# A nanobody at the edge of a thioesterase domain sheet

A site made of β-strands and short loops poses an awkward chemical problem. Exposed backbone and charged side chains already have water as a partner, so a binder has to replace what it displaces while finding enough nonpolar surface to bury. Here the site belonged to a thioesterase domain-containing protein from Alphaproteobacteria, and the binder was a nanobody. Every structure and outcome below was predicted by computer, and none was measured in an experiment.

Target sequence: MPSWGNILKRIEKGEMEKAPPHVTALNLYAGKLTVLEPGRIRYDWPVDPAYMNPVAVFGGYLATLADQTCSFALMTMLKDDQNFTTVDLQMHFFRPVTEGVLACEGHVLNVSKTQAYVEAVFTNGDGKLALKARAVERIIPA

Starting nanobody: QVQLVETGGGLVQPGGSLRLSCTASGFDFDYYLMTWYRQAPGKQRELVAVINGDGDQTNYTDSVRGRFTISRDNTKNMVYLQMNSLKPEDTAVYYCNVRPSESWGQGTQVTVSS

Co-folded model of the target and the binder:
């Protein structure tokens, strides 16, 4: 059974050796978890040129970060006998991401026994809004 | 448009109790997770407790677990914080909040001192 609190603390310390395979494959440990509280997280991601097209960070990779950010926020609210799966992820892109450190904030808007509603808000290093995401998560037995 | 008004703070001796109240308006209260935060002088605002929209799921920061109880009354648009076994380290201004709102009330001062 997952221990969501232990997983999040390891992520906060940068200890990813027991992470699911997708975390390594997609380099999702490259940022730093700088806020970790029930229903709210902040993940500071240094822009990696490997994920850029000629203009900006690839939108698909930003969606990957948003999915992770929403998931981290929900994990702060889950019990050890719960698991979850994303059933909807919507993205709205406002500004390109090109450099610096991207502030990825996740907020649980509400959670019930079977569903959660989560928002991610990404802010560029200049303080301007880069994107917003909304996720619906289905909560299932672990 | 979001308005949050905190009441119930005061001066209390160690081991005492207080009950904080927060009146919320400007949003569909029972659809949202509600929180209590606190801020001691010279420190960052920190989470104390959280309660989901239905009121049946709660969580607490470790330093208050077992001593504080968050609850809500969706018919009155109110959230509460019952604080028992108060310690000097609980001294702070207490704020309620709704996510992802950036609006804050004035807060209510809790002072635990002999």

Residues are numbered sequentially along each chain, without an antibody numbering scheme. In the starting model, the nanobody's Leu33 paired backbone to backbone with the target's Leu109, while its Tyr31 and Gly53 hydrogen-bonded through their backbones to the target's Asn110. Framework residues Tyr37 and Leu47 met the target around Glu37 and Pro38. Each candidate was made from the best design so far and compared with it.

## The CDR3 contact

The first candidate, R99P, was predicted to be beneficial. The binder's Arg99 had formed a salt bridge with the target's Glu37 and hydrogen bonds to the backbone of Pro38 and Gly39. Proline gave these up and packed against the target's Val108 and Leu109, while the binder's Tyr32 and Pro100 reached Leu109 and His107, respectively. Nonpolar contact with the strand, perhaps helped by a stiffer loop, apparently outweighed the ion pair. The mutation was kept.

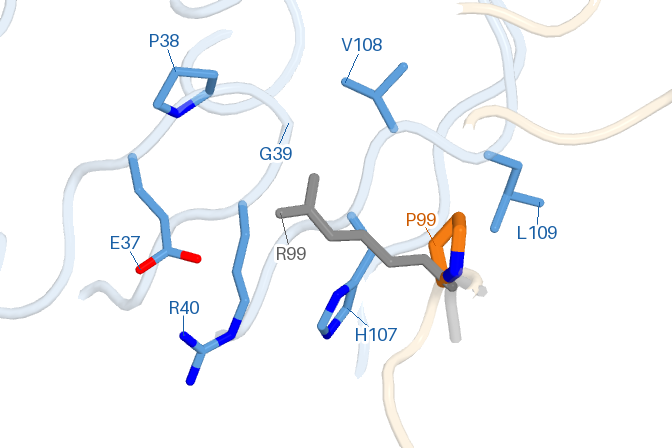
R99P near the target's Glu37, Pro38, Val108 and Leu109, with the old side chain gray, the new one orange and target residues blue. These views use one predicted model apiece and draw its polar contacts as dashes; the description keeps to bonds found in a majority of the models.

## CDR1 and CDR2 along the strand

Y31F+Q57I ranked higher and became the best design so far. Phe31 kept the backbone hydrogen bond to the target's Asn110 and added packing against Asn110 and Tyr117. Gln57 had by then only grazed the target, whereas isoleucine rested on its Val111 and Ser112. Both mutations replaced a polar group with nonpolar contact, and either could have supplied the gain.

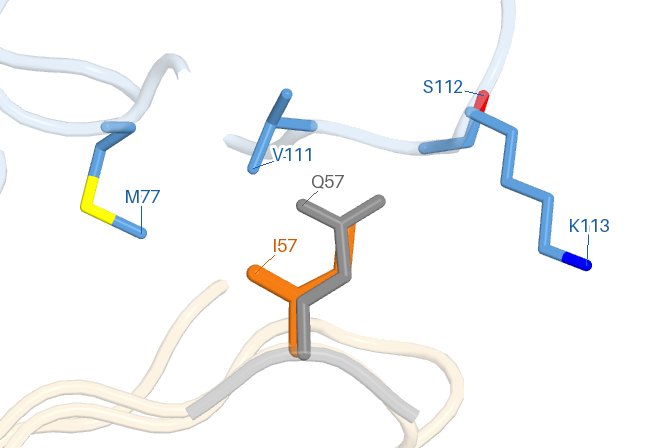
Q57I beside the target's Met77, Val111, Ser112 and Lys113.

F31V+I57Y+T58S ranked far lower, and no reliable binding pose emerged. It removed both side chains just introduced, along with the binder's Thr58, which had no consistent target contact. Without a pose, the cause could not be traced.

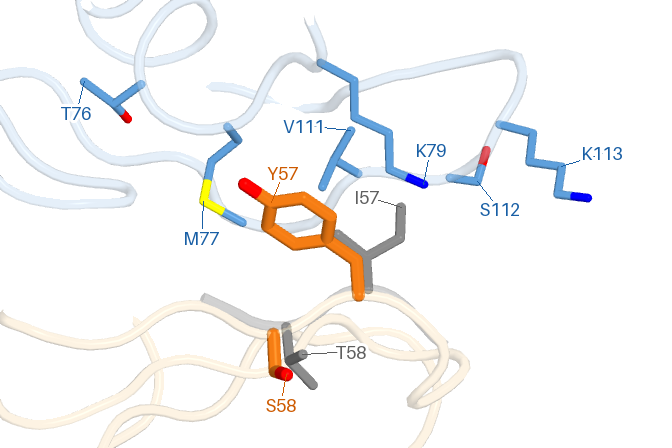
I57Y and T58S with the target's Met77, Lys79, Val111 and Ser112.

N59Q+P100L was predicted to be neutral and was not adopted. Gln59 kept asparagine's contact with the target's Pro38, reached Met77 and hydrogen-bonded to the backbone of Thr76. Leu100 lost proline's contact with the target's His107. Gain and loss may have cancelled, or neither may have mattered much.

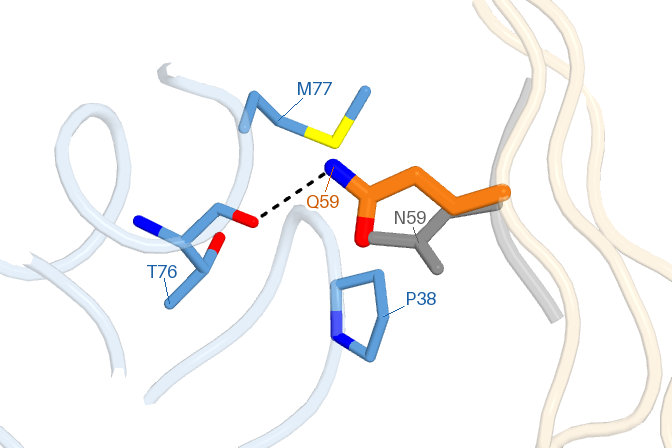
N59Q next to the target's Pro38, Thr76 and Met77.

N52Y alone was predicted to be strongly deleterious. The binder's Asn52 had packed against the target's Val111 and hydrogen-bonded to its backbone, and with tyrosine the complex could no longer be placed with confidence. A compact amide suits a backbone partner at close range, where an aromatic ring probably had no room.

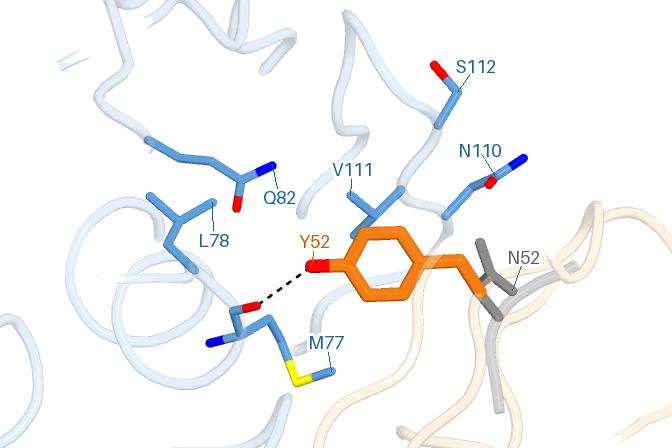
N52Y among the target's Met77, Asn110, Val111 and Ser112.

## The loops around His107 and Asn110

P100G left the ranking essentially unchanged and was set aside. Glycine only brushed the target's His107, which proline had packed against, while the binder's Pro99 picked up contact with Val108. The ring at position 100 seemed dispensable.

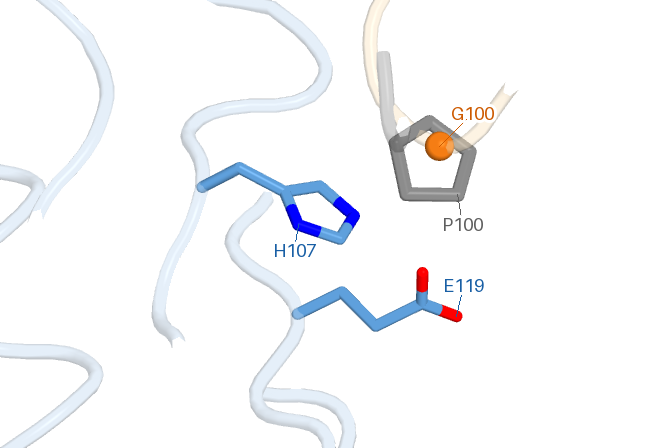
P100G opposite the target's His107 and Glu119.

G53E+D56E ranked lower. Glu53 traded glycine's backbone hydrogen bond to the target's Asn110 for packing on that residue and a hydrogen bond to the backbone of Val111. The binder's Asn52 lost its packing on Val111, and Glu56 lost aspartate's faint contact with the target's Lys113. Glu53 may have crowded its neighbor, though the two mutations were not separated.

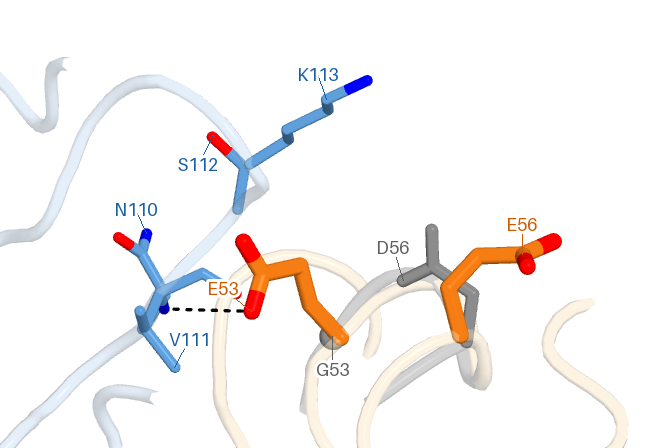
G53E and D56E along the target's Asn110, Val111, Ser112 and Lys113.

The larger ring of F31W was predicted to be neutral, so phenylalanine stayed. Tryptophan preserved the backbone bond to the target's Asn110 and the packing on Tyr117, but leaned on Leu109 instead of Asn110. The binder's Tyr32 lost its own contact with Leu109, suggesting that the extra bulk merely redistributed the packing.

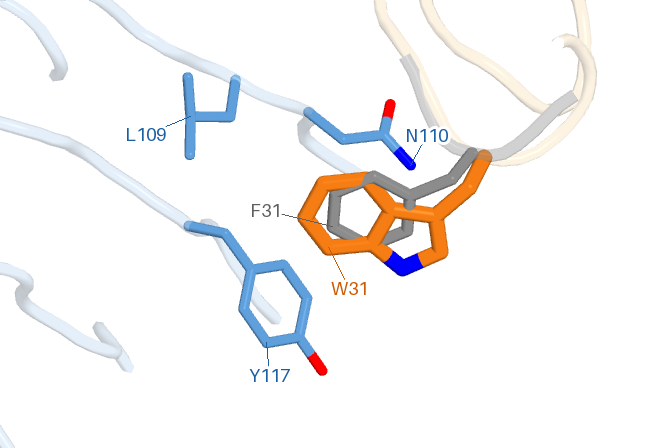
F31W with the target's Leu109, Asn110 and Tyr117.

F31Y+I57Y ranked much lower. Tyr31 retained the backbone bond but lost the packing on the target's Asn110 and Tyr117. Tyr57 left Val111, lay against Lys79, Ser112 and Lys113, and hydrogen-bonded to Gln82. These new contacts with polar target residues apparently did not repay what was lost.

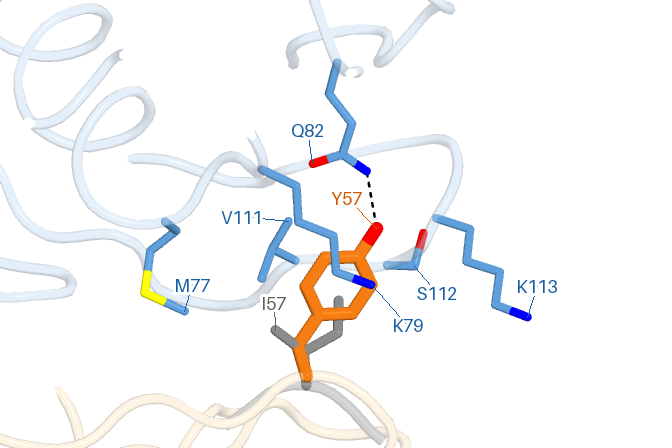
I57Y near the target's Lys79, Gln82, Val111, Ser112 and Lys113.

F31N+L33I+P100T was predicted to be deleterious. Ile33 kept the backbone pairing with the target's Leu109 and packed more widely than leucine, across Val108 to Asn110, while Thr100 left His107 and only skimmed Leu109. Asn31 held the backbone bond but none of phenylalanine's packing. Losing that ring was a plausible cause, though not an isolated one.

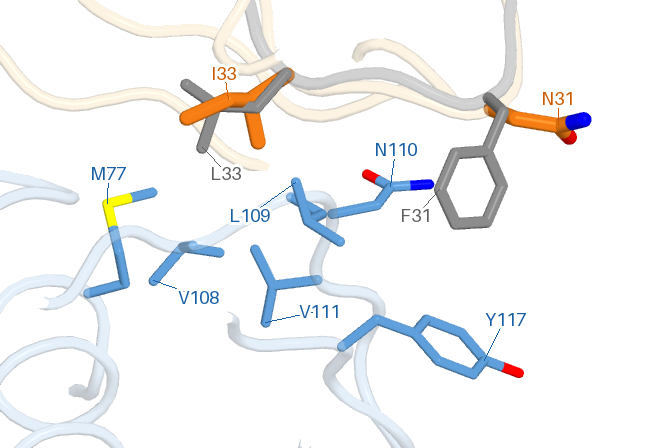
L33I and F31N against the target's Val108, Leu109, Asn110 and Tyr117.

## CDR2 between Val111 and Met77

G53P ranked about level with the best design so far and was not kept. Proline, which has no amide hydrogen, replaced the backbone bond to the target's Asn110 with packing on the same residue. That bond was evidently replaceable.

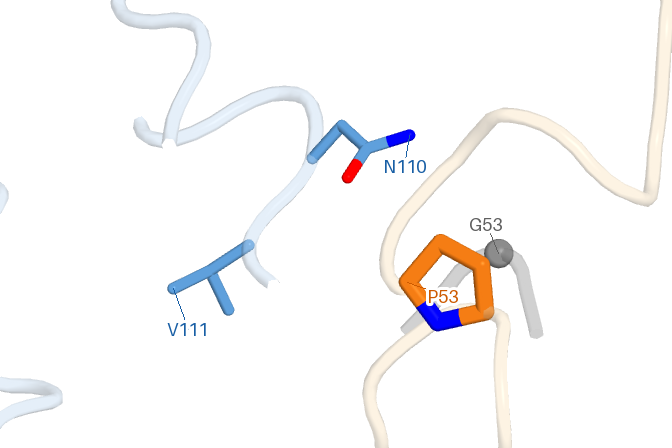
G53P beside the target's Asn110 and Val111.

N52D+I57V+P99L ranked far lower and yielded no trustworthy pose. Aspartate lacks asparagine's side-chain donor, which may have been needed for the backbone of the target's Val111. However, the candidate also shortened Ile57 and removed the Pro99 ring from the target's Leu109, so the cause remained open.

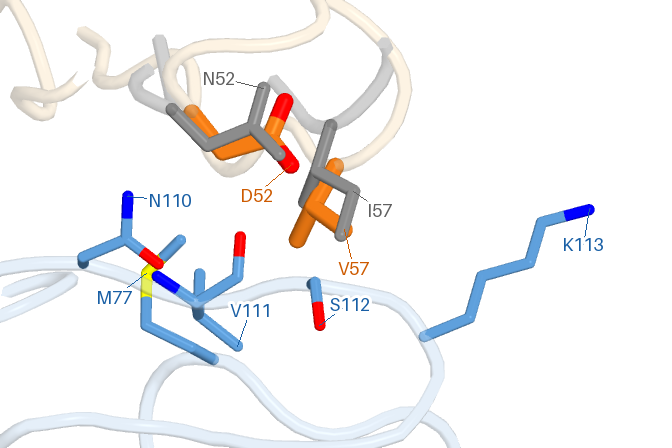
I57V and N52D with the target's Met77, Asn110, Val111 and Ser112.

I57W was predicted to be strongly deleterious. Tryptophan abandoned the target's Val111 and Ser112 for Met77, packing on it and hydrogen-bonding to its backbone. The binder's Val50 lost contact with Met77, although Leu33 and Pro100 gained contacts. As with tyrosine, a large ring seemed unable to sit where isoleucine had, and here a single mutation accounted for the drop.

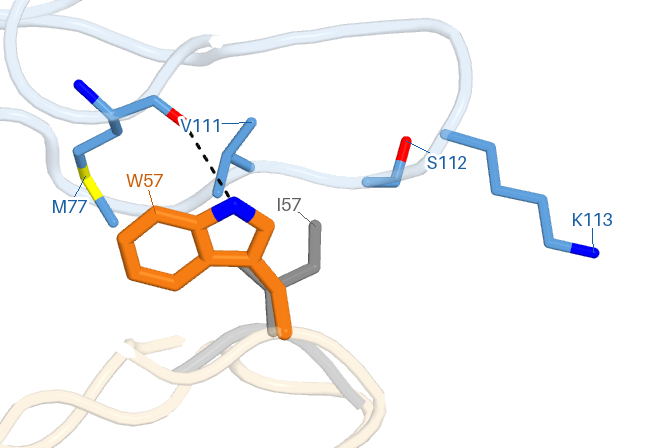
I57W among the target's Met77, Val111, Ser112 and Lys113.

D30S+N59V+P100G ranked higher, and all three mutations were carried forward. Val59 packed on the target's Met77 as well as Pro38, while the binder's Leu33 and Pro99 gained contact with Leu109 and Val108, respectively. Position 30 had no lasting target contact before or after, and P100G alone had been neutral. Valine between two nonpolar residues was thus the likeliest explanation. Glutamine had also reached Met77, without a net gain, but with a polar group and a different accompanying mutation.

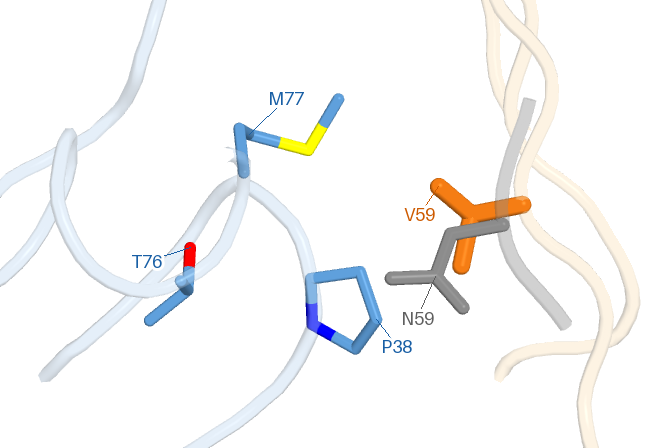
N59V alongside the target's Pro38, Thr76 and Met77.

## The Asn110 region and its flanks

N52W+G53Y ranked far lower, with no dependable model of the complex. It put two large rings where small binder residues had hydrogen-bonded to the target's Val111 and Asn110. Crowding was a reasonable inference, and the earlier N52Y result suggested that position 52 alone could suffice.

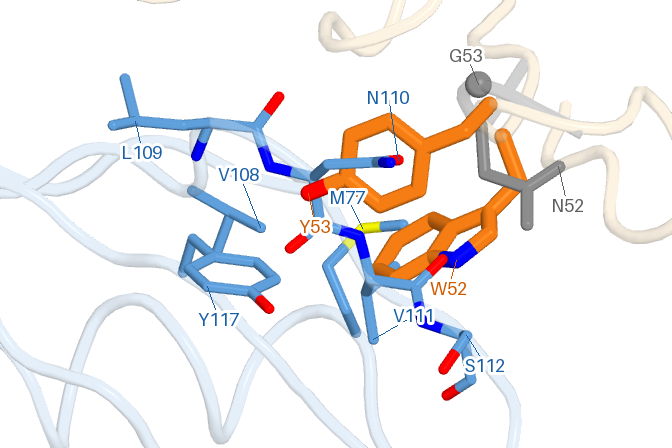
N52W and G53Y, overlaid on the earlier design's pose, with the target's Met77, Asn110, Val111 and Tyr117.

G53I+G100R was predicted to be highly deleterious. Arg100 packed on the target's His107 and Glu119, which glycine had only grazed, and formed a salt bridge with Glu119, but it also approached the like-charged Lys132. Ile53 kept the backbone bond to the target's Asn110 and packed against it, while the binder's Phe31 lost its hold on both Asn110 and Tyr117. Repulsion, displacement of Phe31 or both could have been responsible.

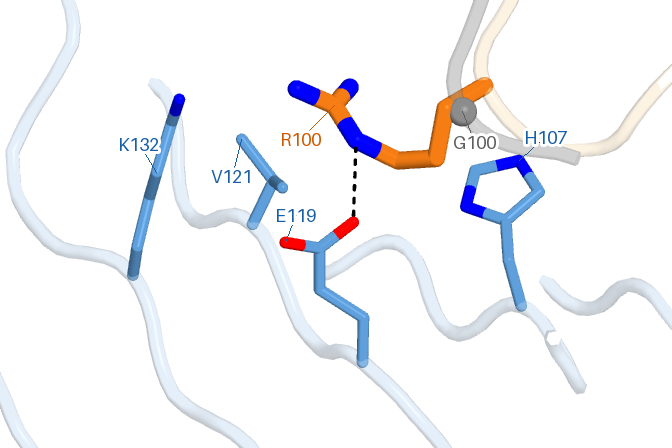
G100R near the target's His107, Glu119, Val121 and Lys132.

G53A was predicted to be neutral, and glycine was retained. Alanine kept the backbone bond to the target's Asn110. The binder's Phe31 lost its hydrogen bond and packing with Asn110 but stayed on Tyr117, hinting that Tyr117 was the ring's more valuable partner.

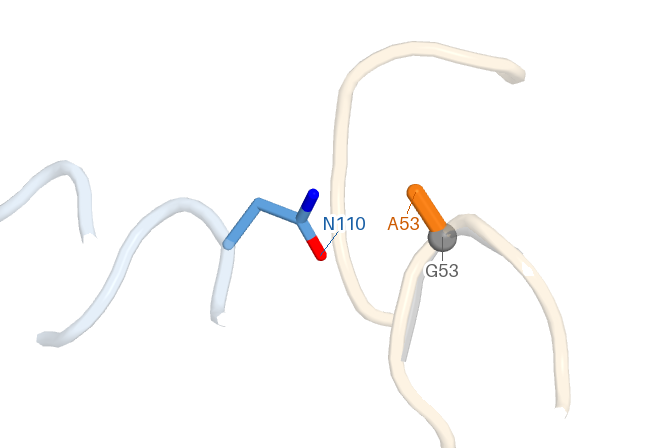
G53A next to the target's Asn110.

F31Y+Y32D ranked much lower. Tyr31 again kept the backbone bond without packing on the target's Asn110 or Tyr117. Asp32 hardly reached the target's Leu109, which tyrosine had covered, and the binder's Leu33 lost Leu109 packing while gaining Met77. Stripping nonpolar cover from the strand and placing a carboxylate nearby probably both contributed.

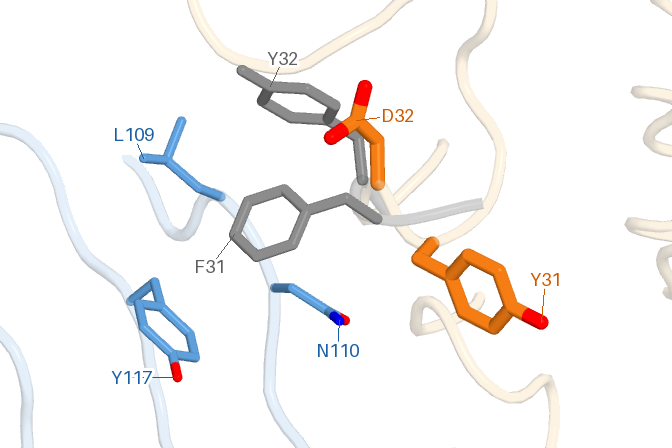
F31Y and Y32D facing the target's Leu109, Asn110 and Tyr117.

## What the target wants from a binder

The best design overall carried D30S+Y31F+Q57I+N59V+R99P+P100G. It ranked far higher than the starting nanobody, and its interface was predicted with confidence.

Final nanobody: QVQLVETGGGLVQPGGSLRLSCTASGFDFSFYLMTWYRQAPGKQRELVAVINGDGDITVYTDSVRGRFTISRDNTKNMVYLQMNSLKPEDTAVYYCNVPGSESWGQGTQVTVSS

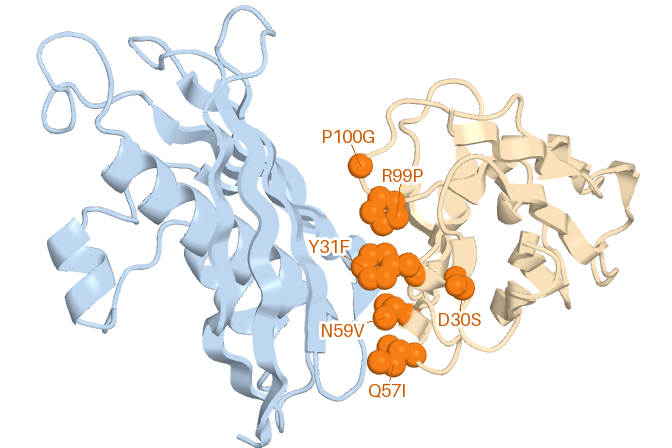
The final complex, with the target pale blue, the binder pale orange and side chains that differ from the start as orange spheres.

The predictions favor a binder that pairs with the target's backbone and covers the neighboring surface with well-fitted nonpolar side chains. The binder's Leu33 supplies the pairing at Leu109 and, with Tyr32 and Pro99, covers the target's Val108 and Leu109. Position 31 favors phenylalanine, or equally tryptophan, against the target's Tyr117. Position 52 favors asparagine, a small amide that can meet the backbone of Val111. Branched aliphatic residues suit position 57 beside the target's Ser112 and position 59 against Pro38 and Met77, with isoleucine and valine the respective choices. Framework Tyr37 and Leu47 stayed on the target's Glu37 and Pro38, though neither was varied.

Binder position 53 tolerates glycine, alanine or proline, and position 100 needs no side chain. The predictions argue against large rings at 52 and 57. Less firmly, because these mutations came in combinations, they disfavor larger residues at 53, a hydroxyl or small side chain at 31, aspartate at 32 and arginine at 100. They also give little reason to pursue salt bridges here, since the design improved when it exchanged one for packing on the strand.